Side chains at the interface of a minibinder and an HPt domain

Our target was an HPt domain-containing protein from Oxalobacteraceae, possibly just one domain of it: MATVQPADQQFFARLAELNEKFAARLPSTMERLAALSQQLERAGEPGFDVAPAAGEVQAMLHTLAGSAATFGFRGLGHHARLLEQRLRVLRAFDVVAATEWQAWRAELDEYVRVAHRDPKSLG

We began with this 63-residue minibinder: FDIIELAEDFLRAFYNGDFPSPEEMRELAELLIEFLERKEEDGDISEEAEELLEELRYIMNYQ

A model of the two together, with the target as the first chain:
């Protein structure tokens, strides 16, 4: 028999509903991140402009890092912050080797893959 | 369950403009306020939580 007060049960049920709404949007968010990662396939090559795709990825990672914990996805948000921080470092330099861009992309792709499969497993 | 941590995470996201949905932002803020008001009414609220409740009320009254 539950001993939790009825008002607390309603609070947790309503919180779970908000968490589910956030989680329902994650597949489309991850699909967009994957598409942006593909647009960065040539990052580091002479003449390739990273700014449009990198800017959008940075904004999306920033939003995940800032809000995912409040919806019950603390690990998802933590790893988004780490990826965003590394991206800001890469974007701060005039010249960044393709190998550095692709190393970061590989970690972004892994984040997307894991988050798409099971966003709670990021811990 | 840590209501202080959740409220602090909410406020950080709010001030940084990081919520993707204004409606869900408002719903979460209202939920936090309702929870904290019940704890305040019951006399089961810390000074820290009272300060967070005041801040939550402030931002919701001026939005």
């Amino acid at each position: 028999m539950a001993t939790v007060q009825p008002a607390d049960q309603q609070f947790f049920a309503r919180l779970a509903e908000l968490n589910e709404k956030f989680a329902a949007r994650l597949p489309s968010t991850m699909e967009r991140l994957a598409a942006l990662s593909q647009q960065l396939e040539r990052a580091g090559e002479p003449g390739f402009d990273v700014a449009p795709a990198a800017g959008e990825v940075q904004a999306m990672l920033h939003t995940l890092a800032g809000s995912a914990a409040t919806f019950g996805f603390r690990g998802l948000g933590h790893h988004a912050r780490l990826l965003e921080q590394r991206l800001r470092v890469l974007r701060a330099f005039d010249v960044v080797a393709a190998t550095e861009w692709q190393a970061w992309r590989a970690e972004l792709d892994e984040y997307v893959r894991v988050a798409h499969r099971d966003p709670k497993s990021l811990g | 369950f840590d209501i202080i941590e959740l409220a602090e995470d909410f406020l950080r996201a709010f001030y940084n403009g990081d919520f993707p949905s204004p409606e869900e932002m408002r719903e979460l803020a209202e939920l936090l306020i309702e929870f904290l008001e019940r704890k305040e009414e019951d006399g089961d609220i810390s000074e820290e939580a009272e300060e967070l409740l005041e801040e939550l009320r402030y931002i919701m009254n001026y939005q």

The site lay on the target's helices. It included hydrophobic F11, F12, L15, L18, F22 and F71, a stretch from H62 to T70, and charged D8, R14, K21, R25 and R74. All structures and binding outcomes here were estimated by computation, and none was measured. Each trial was compared with the parent, the best design up to that point.

The first trial was P20D/L28M. On this prediction, the pair would make binding stronger. In the binder's loop, D20 kept proline's contact with target T63 and added a salt bridge to target R25. On the binder's second helix, L28 had touched only target L18, whereas the longer, flexible methionine also reached L15, T70 and F71. Both changes looked useful, but we could not divide the credit. This became the parent.

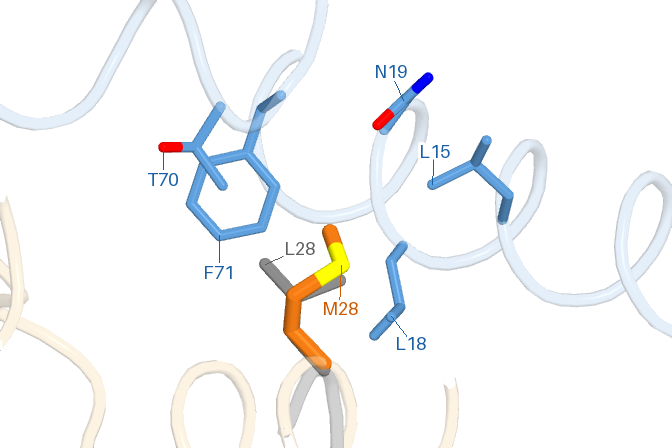
L28M with target L15, L18, T70 and F71, showing the old side chain in gray, the new in orange and target residues in blue. Throughout, dashed lines are the polar contacts of just the one model drawn; some don't hold up in repeat predictions, and the text doesn't count them.

Let's talk about K39D. It hurt predicted binding. The binder's lysine had formed a salt bridge with target D8, and aspartate found no lasting partner. Putting one acid near another probably added to the cost.

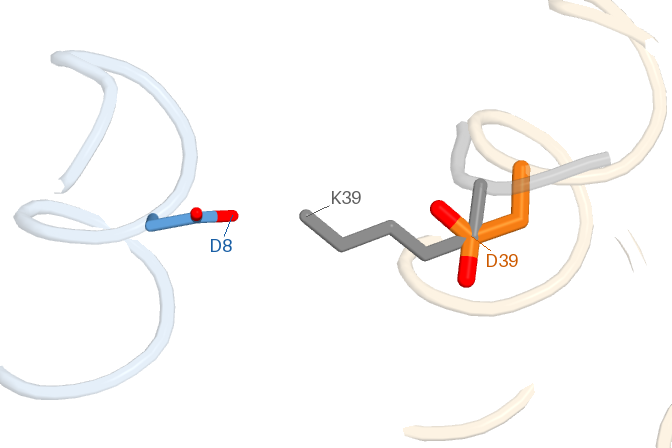
K39D with target D8.

Variant A13Y gave about the same predicted affinity. On the binder's first helix, alanine had only grazed target G66, S67 and T70, and tyrosine rested against all three. However, binder D18 lost its contacts with target H62 and G66, so gains and losses may have cancelled.

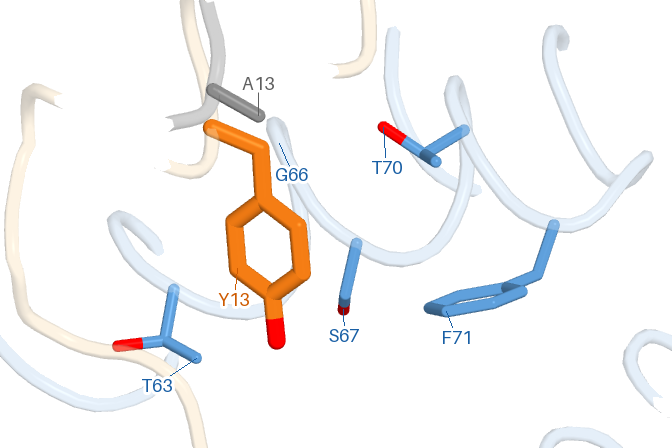
A13Y with target G66, S67 and T70.

On the next prediction, E24Q would make binding no different. Glutamine, on the binder's second helix, stayed against target K21, traded a salt bridge with R25 for a hydrogen bond, and reached F71. The negative charge seemed dispensable here.

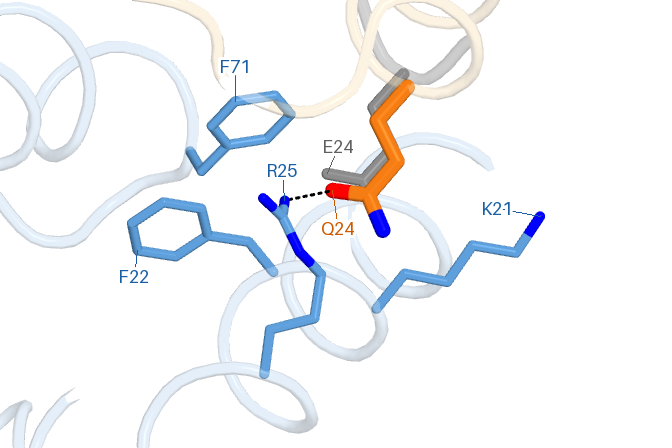
E24Q with target K21, R25 and F71.

Now consider E27L, one turn along. It hardly changed predicted binding. Leucine gave up the salt bridge to target K21 but still lay against target L18, while binder F10 gained a backbone hydrogen bond with target T70.

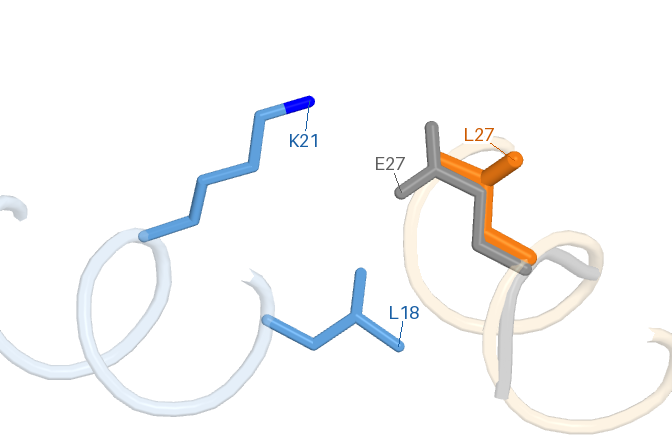
E27L with target L18 and K21.

Variant F1D brought a large loss of predicted affinity. The binder's terminal phenylalanine had nestled against target F11 and F12, and aspartate held on to neither. Binder I3 picked up a contact with target F11, but apparently could not replace an aromatic ring on this greasy patch.

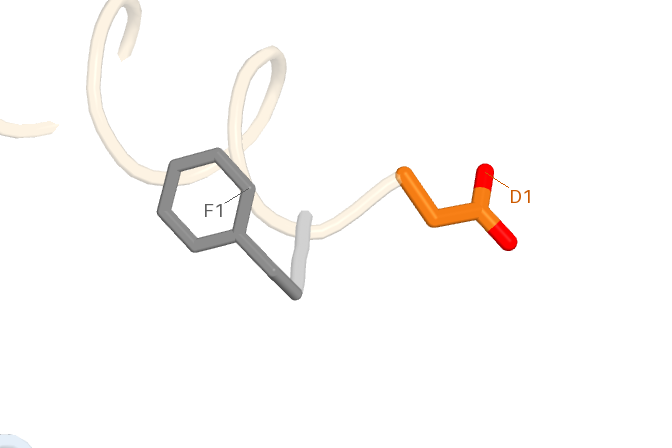
F1D, with the old binder laid onto the new pose and no target residue close enough to draw.

By the calculation, E24L would make binding stronger. Leucine surrendered the salt bridge to target R25, but settled among target L18, F22 and F71 while still touching K21. Binder D20 also gained a backbone hydrogen bond with R25. These largely nonpolar surroundings probably suited leucine better than glutamate or glutamine. The new parent was P20D/E24L/L28M.

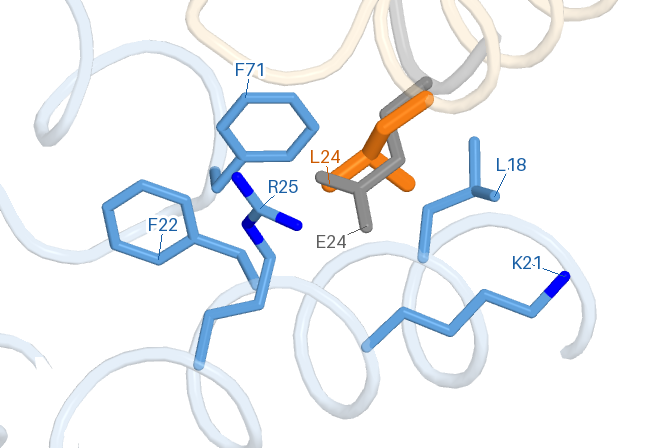
E24L with target L18, K21, F22, R25 and F71.

Let's turn to E27V. It weakened predicted binding. Like leucine earlier, valine kept target L18 and lost the bridge to K21, so that loss alone could not explain the difference. Valine is shorter and less comfortable in a helix, which may have mattered, though the parent had also changed.

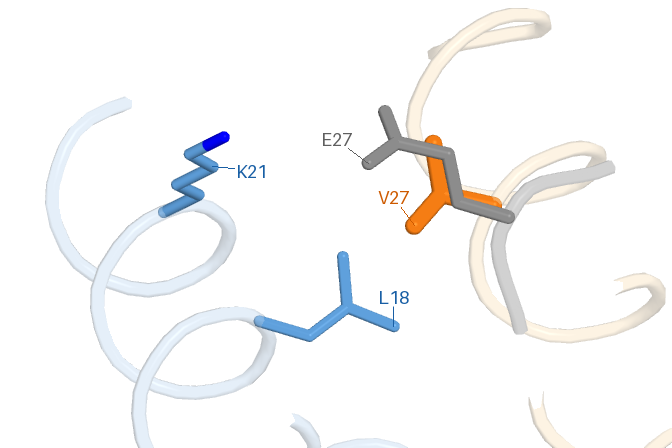
E27V with target L18 and K21.

With A13Q, predicted affinity fell. Glutamine went beyond alanine's light touch and hydrogen-bonded to the backbone of target S67. Meanwhile binder F10 lost target T70, and binder D18 lost G66 and S67, though it gained H62. As with tyrosine, a larger side chain here seemed to win contacts at its neighbors' expense.

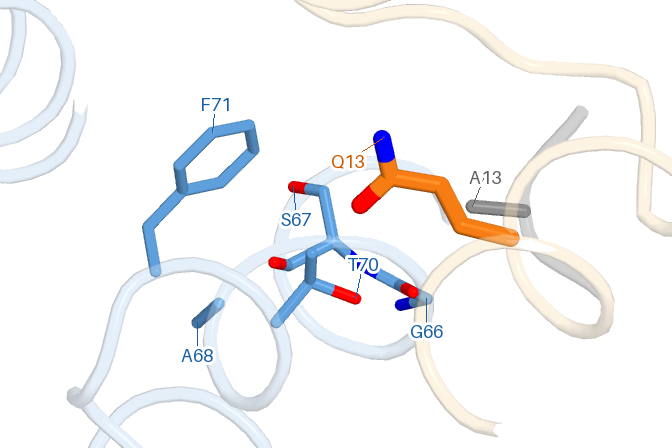
A13Q with target G66, S67 and T70.

As modelled, E5D/R38Y would leave binding about the same. On the binder's first helix, the shorter aspartate lost glutamate's salt bridge to target R74. On the second, tyrosine lost arginine's bridge to target D8, kept A7 and hydrogen-bonded to target Q5. New contacts from binder I3 and F35 may have helped offset the two missing bridges.

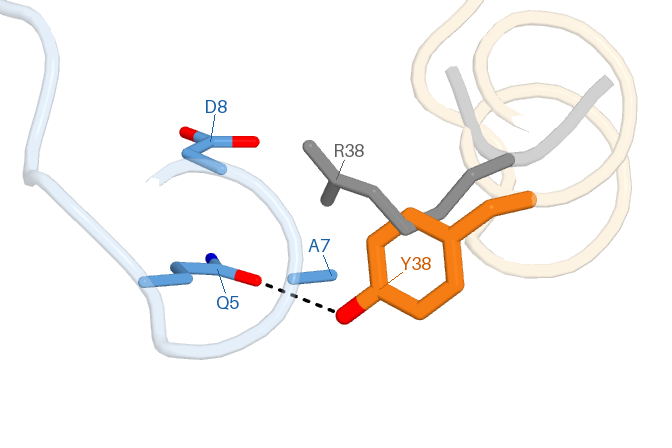
R38Y with target Q5, A7 and D8.

Let's talk about L31E. It made little difference to predicted binding. The binder's leucine had lain against target F11, R14 and L15. Glutamate let go of L15, kept the other two and formed a salt bridge with R14, plausibly an even trade where a hydrophobic patch met a charge.

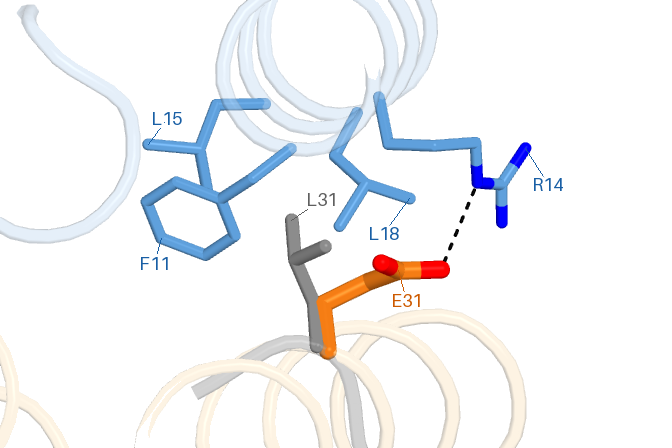
L31E with target F11, R14 and L15.

Variant L24F showed a steep drop in predicted affinity. The ring still touched target K21, F22 and F71, but reached R25 in place of L18, and binder D20 lost its backbone hydrogen bond with R25. Being hydrophobic was evidently not enough, and the rigid ring probably fitted this space poorly.

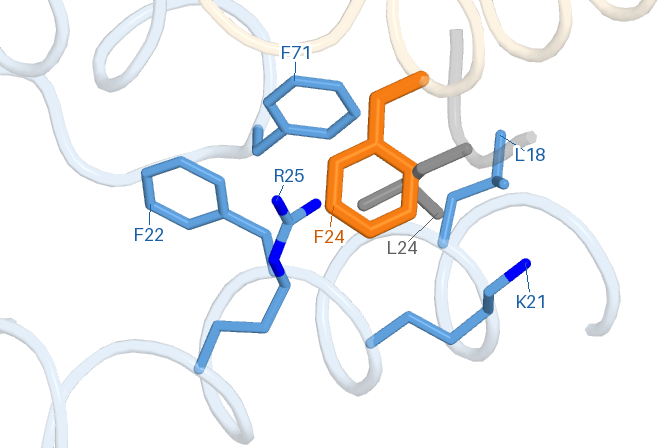
L24F with target L18, K21, F22, R25 and F71.

On this prediction, F35L would make binding weaker. Both side chains, on the binder's second helix, touched target F11, but binder K39 lost its bridge to target D8 after the swap. The larger ring may have covered F11 better and steadied that end of the helix.

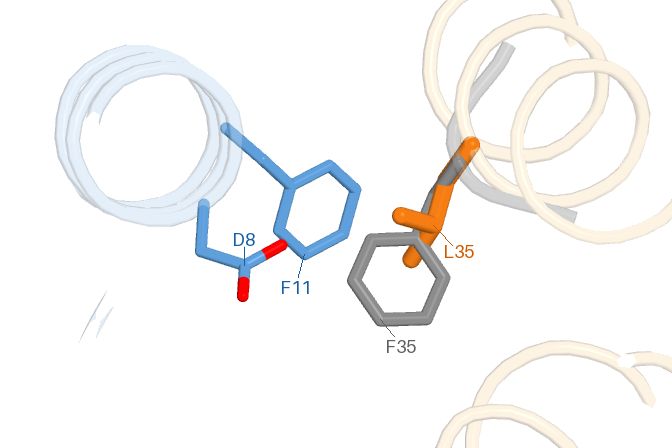
F35L with target D8 and F11.

Now take E5Y. It left predicted binding essentially unchanged. Tyrosine replaced the salt bridge to target R74 by lying against that arginine and hydrogen-bonding to it, apparently a fair substitute. Binder D9 lost a backbone hydrogen bond with target T70.

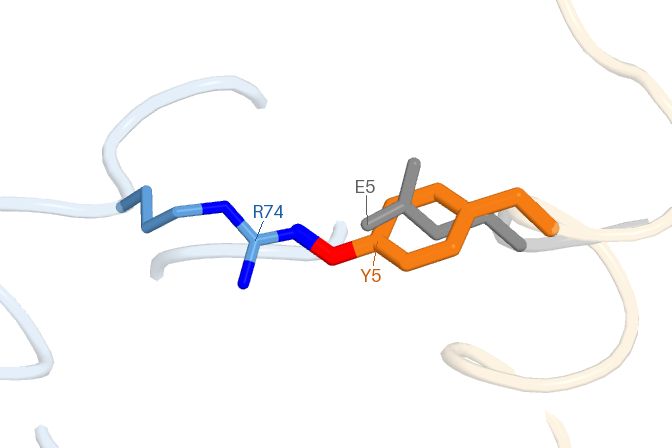
E5Y with target R74.

Variant D18Q gave a large gain in predicted affinity. In the binder's loop, aspartate had touched target G66 and made a backbone hydrogen bond with S67. Glutamine lay across target H62, T63 and G66 and hydrogen-bonded to the backbone of H62. Binder A13 and N16 also engaged G66 and H62, respectively, although binder L6 and D20 each lost an interaction. The longer, neutral amide can donate hydrogen bonds, and probably seated the loop better. The parent became D18Q/P20D/E24L/L28M.

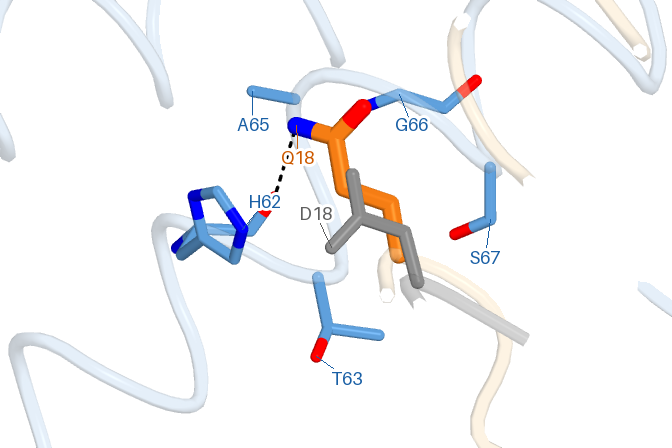
D18Q with target H62, T63, G66 and S67.

By the calculation, I59V would make binding no different. This position sat on the binder's third helix, where neither side chain made lasting contact with the target.

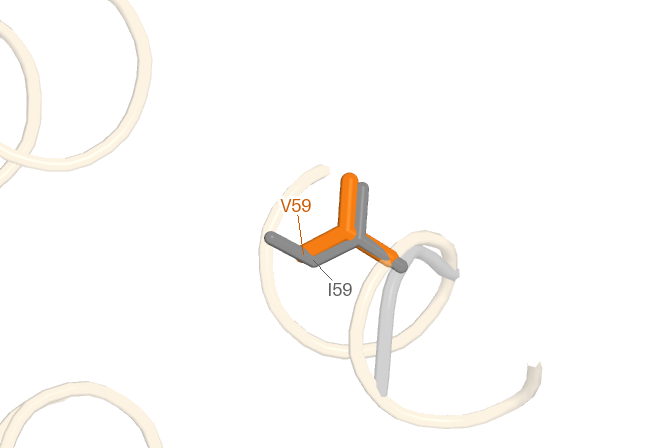
I59V, with no target residue close enough to draw.

Let's look at R38Y on its own. It scarcely changed predicted binding. Tyrosine kept the contact with target A7 and dropped the salt bridge to D8. That bridge again looked expendable, unlike the one from binder K39.

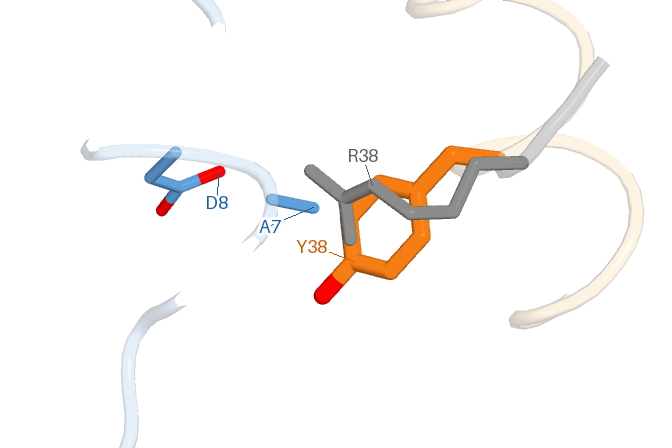
R38Y with target A7 and D8.

The best design overall was D18Q/P20D/E24L/L28M, with a confidently modelled interface and far stronger predicted binding than the start: FDIIELAEDFLRAFYNGQFDSPELMREMAELLIEFLERKEEDGDISEEAEELLEELRYIMNYQ

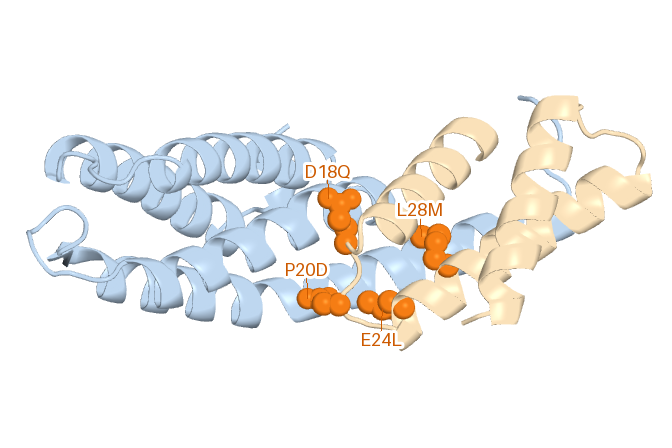
The whole final complex, with the target pale blue, the binder pale orange and side chains that differ from the start as orange spheres.

So what did this target want? The predictions favored aromatic rings at binder positions 1 and 35, against target F11 and, for position 1, F12. They favored leucine at binder 24, beside target F22 and F71, and a neutral glutamine at binder 18, along target H62 to G66. They also favored, as a pair, methionine at binder 28 across the hydrophobic center and aspartate at binder 20 facing target R25, and they supported keeping binder K39 opposite target D8.

Binder positions 5, 31, 38 and 59 tolerated the swaps tried, and enlarging binder A13 brought no predicted benefit. The things to avoid in the binder were aspartate at 1 or 39, phenylalanine at 24, valine at 27, glutamine at 13 and leucine at 35. Overall, the predictions favored well-fitted hydrophobic side chains and a closely seated loop, with only some of the surrounding salt bridges appearing to matter.